Client: A tryptophan sits on one of the helices at this site, in a MerR family transcriptional regulator from Oenococcus sicerae. The target sequence is: MLSVKDVSKRLHLTAYTIRYYDDQGLFPNTSRDVNNQRQFAEDDLVWIHTIDCFRQAGMTVKELRHYTDLVQSGPSTQAERYQMILKLQKKAVSEMAAIQKRMIVINRKLAFYGQALTSDEKNQS

My starting antibody Fv is: VH: QVQLQQSGPELVRPGASVKMSCKASGYTSRHLIMHWVKQRPGQALEWIGMISQLFSINTLNQKFRGKATLNVDKSSNTAYMQLSSLTSEDSAVYYCARRGYDSVYWGQGTTLTVSS VL: DIQMTQSPASLSASVGETVTITCRASENIYNSLTWYQQKQGKSPQLLVYNADYLAEGVPSRFSGSGSGTQFSLKINSLQPEDFGGYFCQHELLPPYTFGGGTKLEVK

The predicted pose of the binder on its target:
Amino acid sequence: MLSVKDVSKRLHLTAYTIRYYDDQGLFPNTSRDVNNQRQFAEDDLVWIHTIDCFRQAGMTVKELRHYTDLVQSGPSTQAERYQMILKLQKKAVSEMAAIQKRMIVINRKLAFYGQALTSDEKNQS
Amino acid sequence: QVQLQQSGPELVRPGASVKMSCKASGYTSRHLIMHWVKQRPGQALEWIGMISQLFSINTLNQKFRGKATLNVDKSSNTAYMQLSSLTSEDSAVYYCARRGYDSVYWGQGTTLTVSS
Amino acid sequence: DIQMTQSPASLSASVGETVTITCRASENIYNSLTWYQQKQGKSPQLLVYNADYLAEGVPSRFSGSGSGTQFSLKINSLQPEDFGGYFCQHELLPPYTFGGGTKLEVK
């Protein structure tokens, strides 16, 4: 069994984030050891990573709980899960486009300042 | 550690069916998650499909629709693959694999020989 | 389906040399790329996951790099046990296809 510290190291997530997700009811399989500390199985790593990815892509905690409930209900809910992920994909695509726009400005500034620094070095020789 | 023990070699005639097993052991796993992979001699691996009890999904490579059927038995922690309508093209080593987040455990392989 | 093109198919090298194996995806797979080693007659062994993370127990002379469509596996200072087969696999969307493989042979 894995501790919160073990999961944090393996997934590169803070212990705070892991505890927060569990406290929000997003981990249906979390157990406690004899010292009342959270314990996770190896397959929980894939689940926690997926939940974190969905959260970072813009799924709300309420939507994540609904997704979790649908998974727990079995294969009959796959069509609704698919629609939830399509909605999430559209959000993620929109966010990528916004980041690309910001990168255009950033790259222009790097080019301008890079040229200025190269010109200063050459003129100072 | 997770260990995957596959069923023994099979020698069968064309047109028959075969059912292979992959038994998982390892006490840190709550759900059976299993991939199946085909490797013909001297060729690259081919992904057949997977079952995940964790996400309640079953996915099959379209190339293997009608050829392969994947099942799991949670009570025995065993995954099964049935191959039907066997031809010489099905002669290969078949692996089961458990893909974790940062780990992959492979069975030892099951050799299938389809001979007339 | 996403196709994985692996090169070279065969590579000869001596112990102590540094080699690089490449994989190209037919479309963007982000960092969803895994490297395996496979000795003849054996099942594959995980080397690298998510393009550049070394699996537990893999020597630090192995490293993965790349993102998008271009990926590399580098082996520094080859050891005798490093000779064998190497495969990449993507895991973005089913089917999770493999590269054609690289046979690394002692010169």

How do they meet?

Consultant: That tryptophan, W47, and its neighbor V46 lie against VH L54 and F55. VH Y101 rests on another helical patch, while CDR-H1 meets polar residues around target D43. Numbering runs sequentially along each chain. Every structure and binding effect here comes from computation, not measurement.

Client: What about VH S29R+D102Y? S29 grazes target D43, and D102 packs and forms a salt bridge with R10, near the like charge of E42.

Consultant: The pair is predicted to be severely damaging, and no reliable pose emerges. Losing the salt bridge may matter, but the two substitutions cannot be separated.

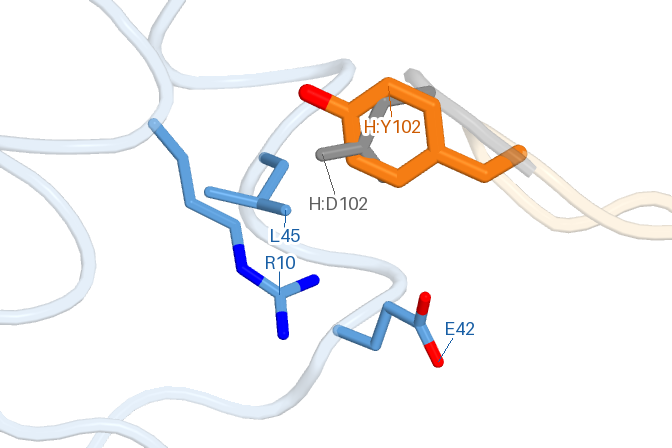
VH D102Y near target R10, E42 and L45, with the old side chain gray, the new one orange and target residues blue. Only one of the repeated predictions is pictured each time, with dashes for its possible hydrogen bonds; some don't hold up in repeat predictions, and the text doesn't count them.

Client: And VH S29M alone, at that light contact with D43?

Consultant: It is predicted to be tolerated, with no clear gain. Methionine also just brushes D43, and VH Y27 now packs against target E42. Position 29 seems peripheral.

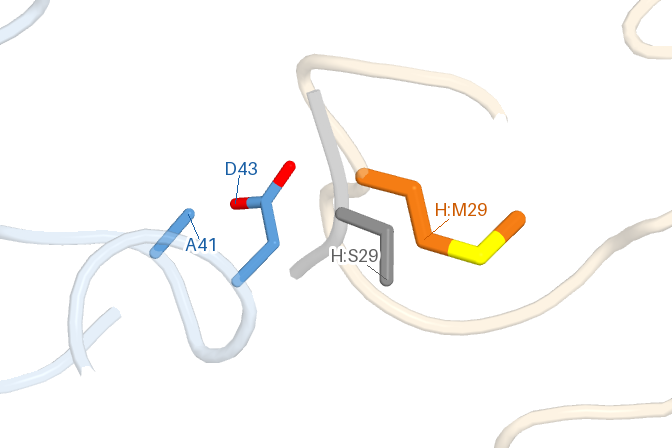
VH S29M beside target A41 and D43.

Client: How about VH S29K+Y101F? Besides the serine near D43, this changes the tyrosine lying on target L11, L45 and H49.

Consultant: Predicted binding hardly moves. F101 keeps those partners and adds V46, suggesting that the hydroxyl is dispensable. K29 skims target S31, VH Y27 reaches M1, and VH R30 leaves A41.

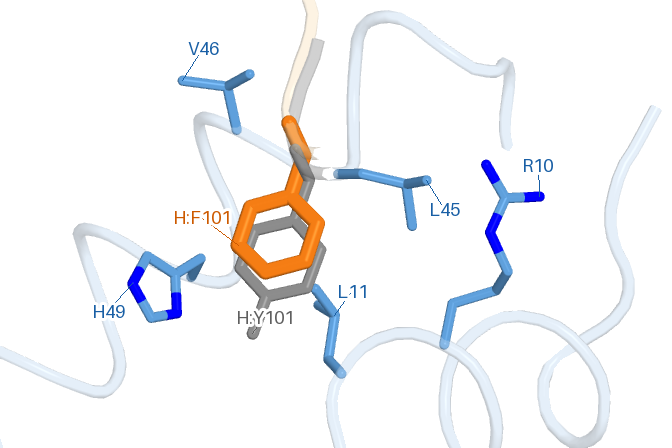
VH Y101F among target R10, L11, L45, V46 and H49.

Client: What does VL Y53P do? That CDR-L2 tyrosine only skims target H12.

Consultant: It is computed to be neutral. Proline makes no lasting contact, so the original touch probably contributes little.

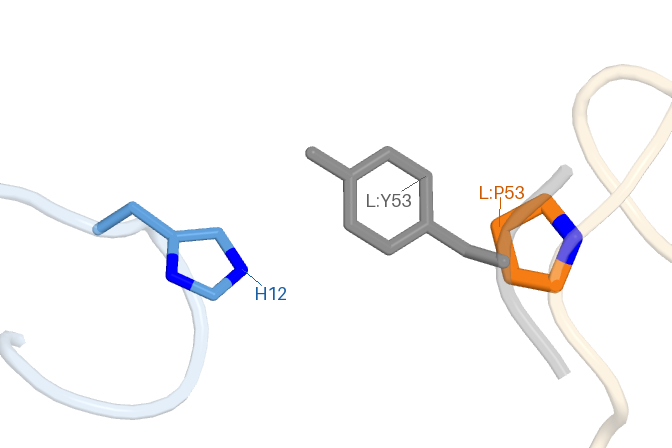
VL Y53P near target H12.

Client: Consider VH R30K+S56A. R30 hydrogen-bonds to the backbones of target N29 and Q39, packs on N29 and A41, and forms a salt bridge with D44, while its backbone bonds to D43. S56 bonds to the V71 backbone, lies against G74, and bonds to Q78 through its own backbone.

Consultant: Affinity is expected to stay about level. K30 retains only the N29 contacts, A56 keeps G74 and Q78, and VH Y27 gains E42. The lost polar bonds may be worth little, as is common where water competes for them.

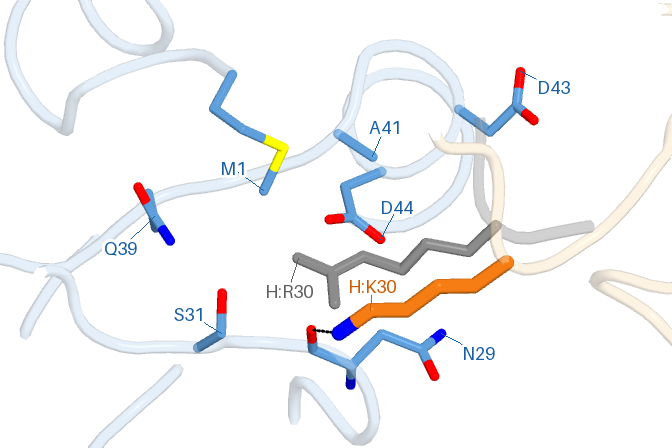
VH R30K with target N29, Q39, A41, D43 and D44.

Client: And VH S56E+Y101A, changing the serine by V71, G74 and Q78 and the ring on L11, L45 and H49?

Consultant: That is predicted to impair binding drastically, leaving no dependable pose. Alanine probably leaves the hydrophobic patch uncovered, though a charged side chain at 56 could contribute too.

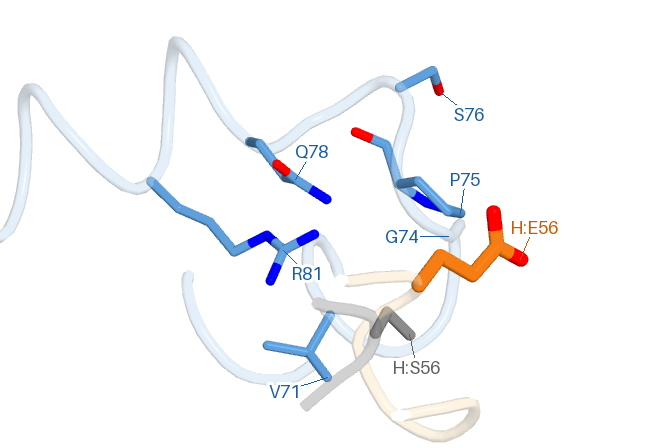
VH S56E, overlaid on the earlier pose, near target V71, G74, Q78 and R81.

Client: What of VH L54F+Y101K? The leucine rests on V46 and W47, the tyrosine on L11, L45 and H49.

Consultant: Together they are expected to reduce affinity sharply, and the complex cannot be placed with confidence. Lysine could put a charge against nonpolar residues, or phenylalanine could crowd W47.

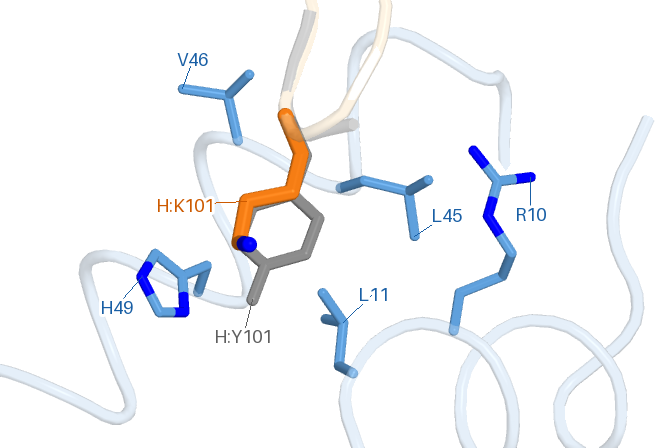
VH Y101K facing target R10, L11, L45, V46 and H49.

Client: How does VH F55W+Y101V fare? F55 packs against V46, W47 and T50, with a backbone bond to R81, and Y101 covers the L11 patch.

Consultant: It is computed to be unfavorable. Yet W55 keeps its contacts, reaches Y67 and V71, and hydrogen-bonds to Y67, while V101 keeps the patch and adds V46. The contacts do not explain the loss, though valine may fill the space less well than a ring.

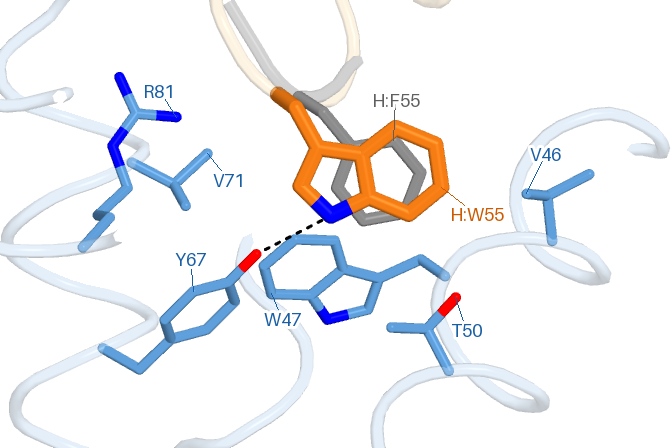
VH F55W among target V46, W47, T50, Y67, V71 and R81.

Client: What about VH R30H+S56Y, replacing the arginine's network from N29 to D44 and the serine's contacts with V71, G74 and Q78?

Consultant: This design is predicted to be tolerated, without improvement. H30 keeps its packing on N29 and A41 and its backbone bond to D43, but loses the salt bridge. Y56 lies on G74 and P75 and still bonds to Q78, while VH F55 slips off V46 and T50. New loop packing may offset those losses.

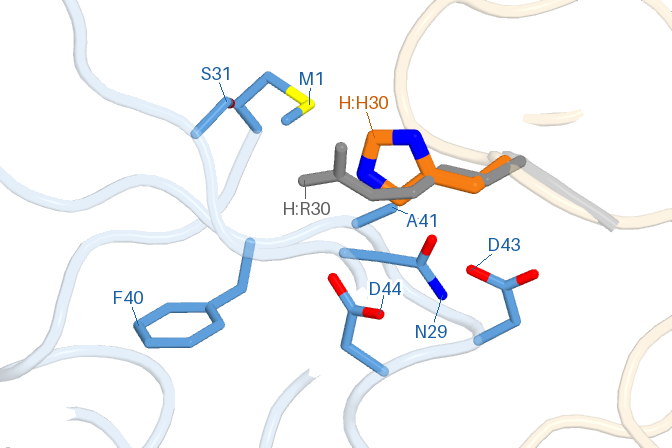
VH R30H near target N29, A41, D43 and D44.

Client: And VH L54V+F55S, where both original residues lie on V46 and W47?

Consultant: They are predicted to diminish binding greatly, with no trustworthy pose. Shrinking both probably strips away much of the hydrophobic cover over W47.

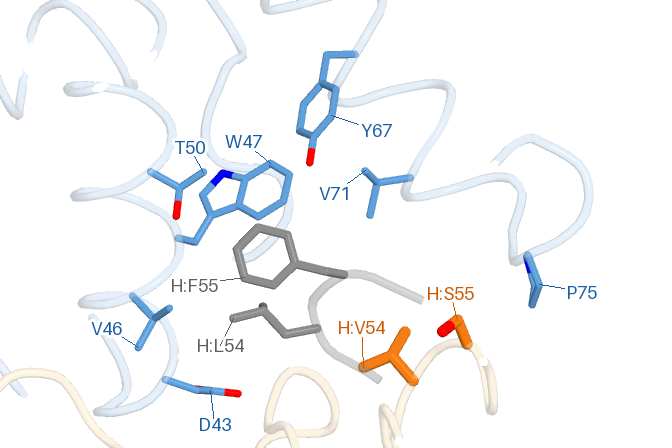
VH L54V+F55S, overlaid on the earlier pose, near target V46, W47 and T50.

Client: Take VH H31N+VL Y96Q. H31 bonds to target D43 through side chain and backbone, and Y96 has no steady target contact.

Consultant: The pair is predicted to improve binding and replaces the starting sequence as the working design. N31 hydrogen-bonds to target N29, and VH I33 gains packing on V46, while VH R30 lets go of N29 and A41. Q96 stays off the target. CDR-H1 may settle better, but neither substitution can take the credit alone.

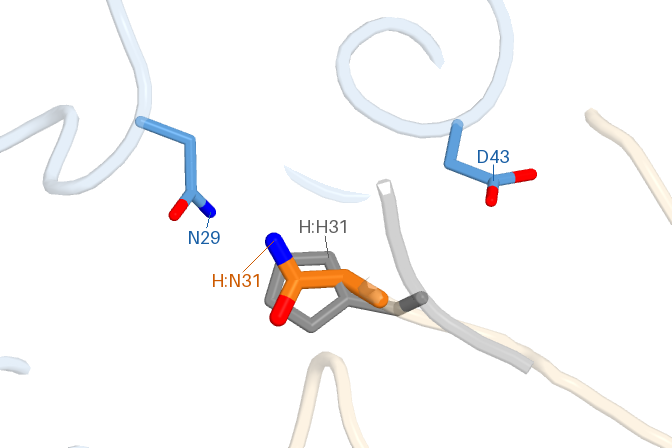
VH H31N with target N29 and D43.

Client: On that background, what does VH S56A+I57M do? S56 bonds to the V71 backbone, packs on G74, and has backbone bonds to Q78 and R81. I57 grazes Q78 and R81.

Consultant: It is expected to enhance affinity, so both join the working design. A56 packs against V71 and G74 and keeps the R81 bond, while M57 brushes Q78. A methyl group may suit that nonpolar spot, but S56A brings no net gain alongside R30K, so methionine or the new background may matter.

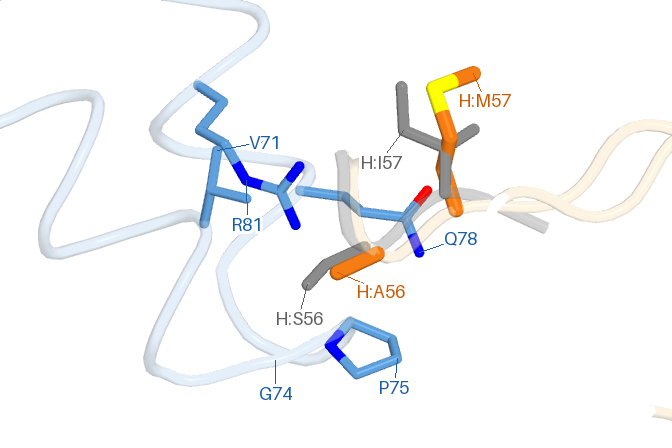
VH S56A+I57M beside target V71, G74, P75, Q78 and R81.

Client: And VH R99Q? That CDR-H3 arginine makes no persistent target contact.

Consultant: It is predicted to be advantageous and is carried into the working design. Glutamine makes no steady contact either, so any explanation is indirect, perhaps a change in loop shape or the removal of positive charge.

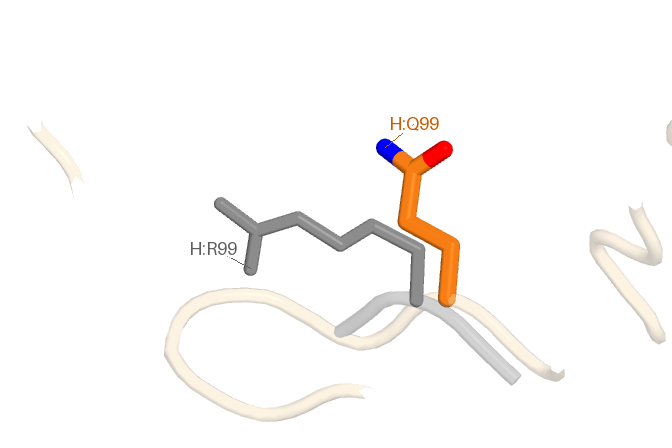
VH R99Q, with no target residue close enough to draw.

Client: What about VH T28V+N31Y? In the working design, T28 skims target A41 and the N31 backbone bonds to D43.

Consultant: This is computed to be strongly unfavorable. V28 still skims A41, while Y31 packs and hydrogen-bonds with N29 but loses the D43 bond. The ring may displace the loop, although valine could share the blame.

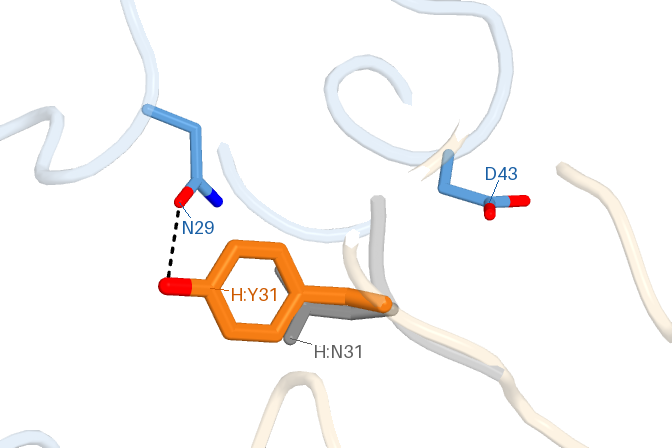
VH N31Y near target N29 and D43.

Client: And VH R30G+N31W? Here R30 again packs on target N29 and bonds to its backbone, and N31 holds D43.

Consultant: The combination is predicted to impair binding severely. G30 loses steady contact, and W31 lies on N29 without the D43 bond. Bulk at 31 may again be a problem, and glycine may loosen the loop.

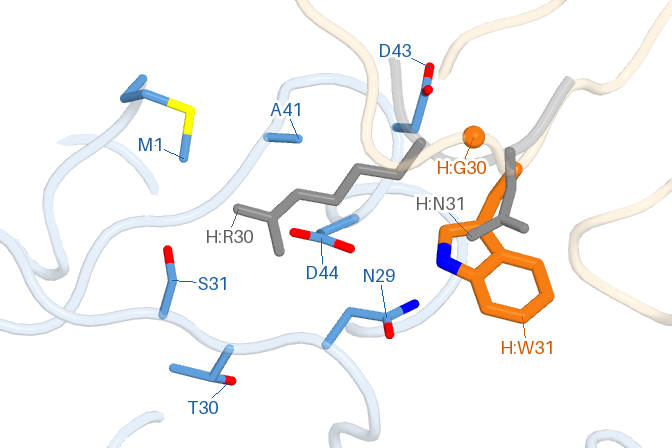
VH R30G+N31W near target N29, S31, A41, D43 and D44.

Client: How about VH F55I+Y101L, changing the rings on V46, W47 and T50 and on L11, L45 and H49?

Consultant: Expect a large reduction in predicted affinity. I55 keeps only its backbone bond to R81, and VH A56 loses V71 and R81. L101 holds its patch and adds V46, and VH N31 gains contacts with D43 and D44. Lost packing around W47 is a plausible cause, though neither substitution is isolated.

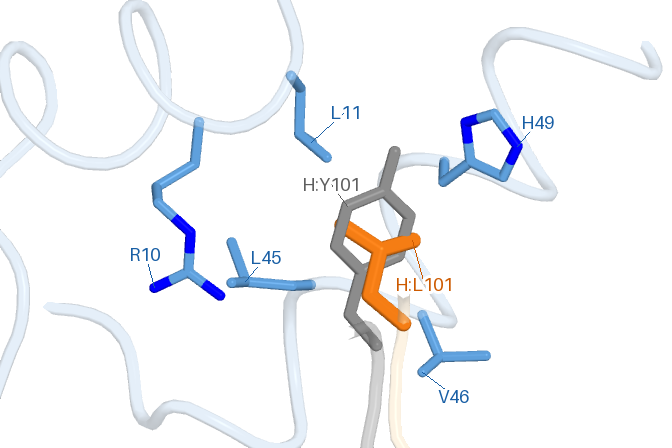
VH Y101L among target R10, L11, L45, V46 and H49.

Client: Which design comes out best overall?

Consultant: The one with VH H31N+S56A+I57M+R99Q and VL Y96Q. It has a confidently modelled interface and is predicted to bind far better than the start. Its sequence is: VH: QVQLQQSGPELVRPGASVKMSCKASGYTSRNLIMHWVKQRPGQALEWIGMISQLFAMNTLNQKFRGKATLNVDKSSNTAYMQLSSLTSEDSAVYYCARQGYDSVYWGQGTTLTVSS VL: DIQMTQSPASLSASVGETVTITCRASENIYNSLTWYQQKQGKSPQLLVYNADYLAEGVPSRFSGSGSGTQFSLKINSLQPEDFGGYFCQHELLPPQTFGGGTKLEVK

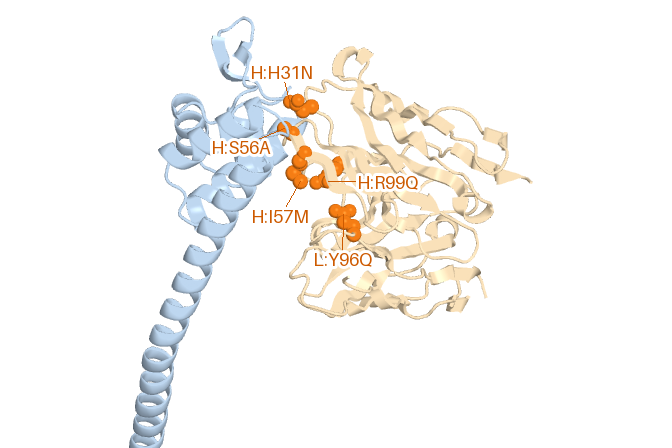
The final complex, with the target pale blue, the binder pale orange and the changed side chains as orange spheres.

Client: So what does this target want from a binder?

Consultant: The predictions favor hydrophobic cover on two helical patches, supplied by VH: L54 and F55 over target V46 and W47, with F55 reaching T50, and tyrosine or phenylalanine at 101 over L11, L45 and H49. Around them, the best design places A56 against V71 and G74 and M57 against Q78, with salt bridges from VH D102 to target R10 and VH R98 to D43. In CDR-H1 it has a compact, polar N31 whose backbone bonds to D43, while positions 29 and 30 accept some variety. Away from the target, glutamine is favored over arginine at VH 99.

The predictions argue against shrinking VH 54 and 55, losing the ring at 101, putting a large aromatic at 31, or giving up D102, though each warning rests on paired substitutions. Extra contacts alone do not guarantee better predicted binding.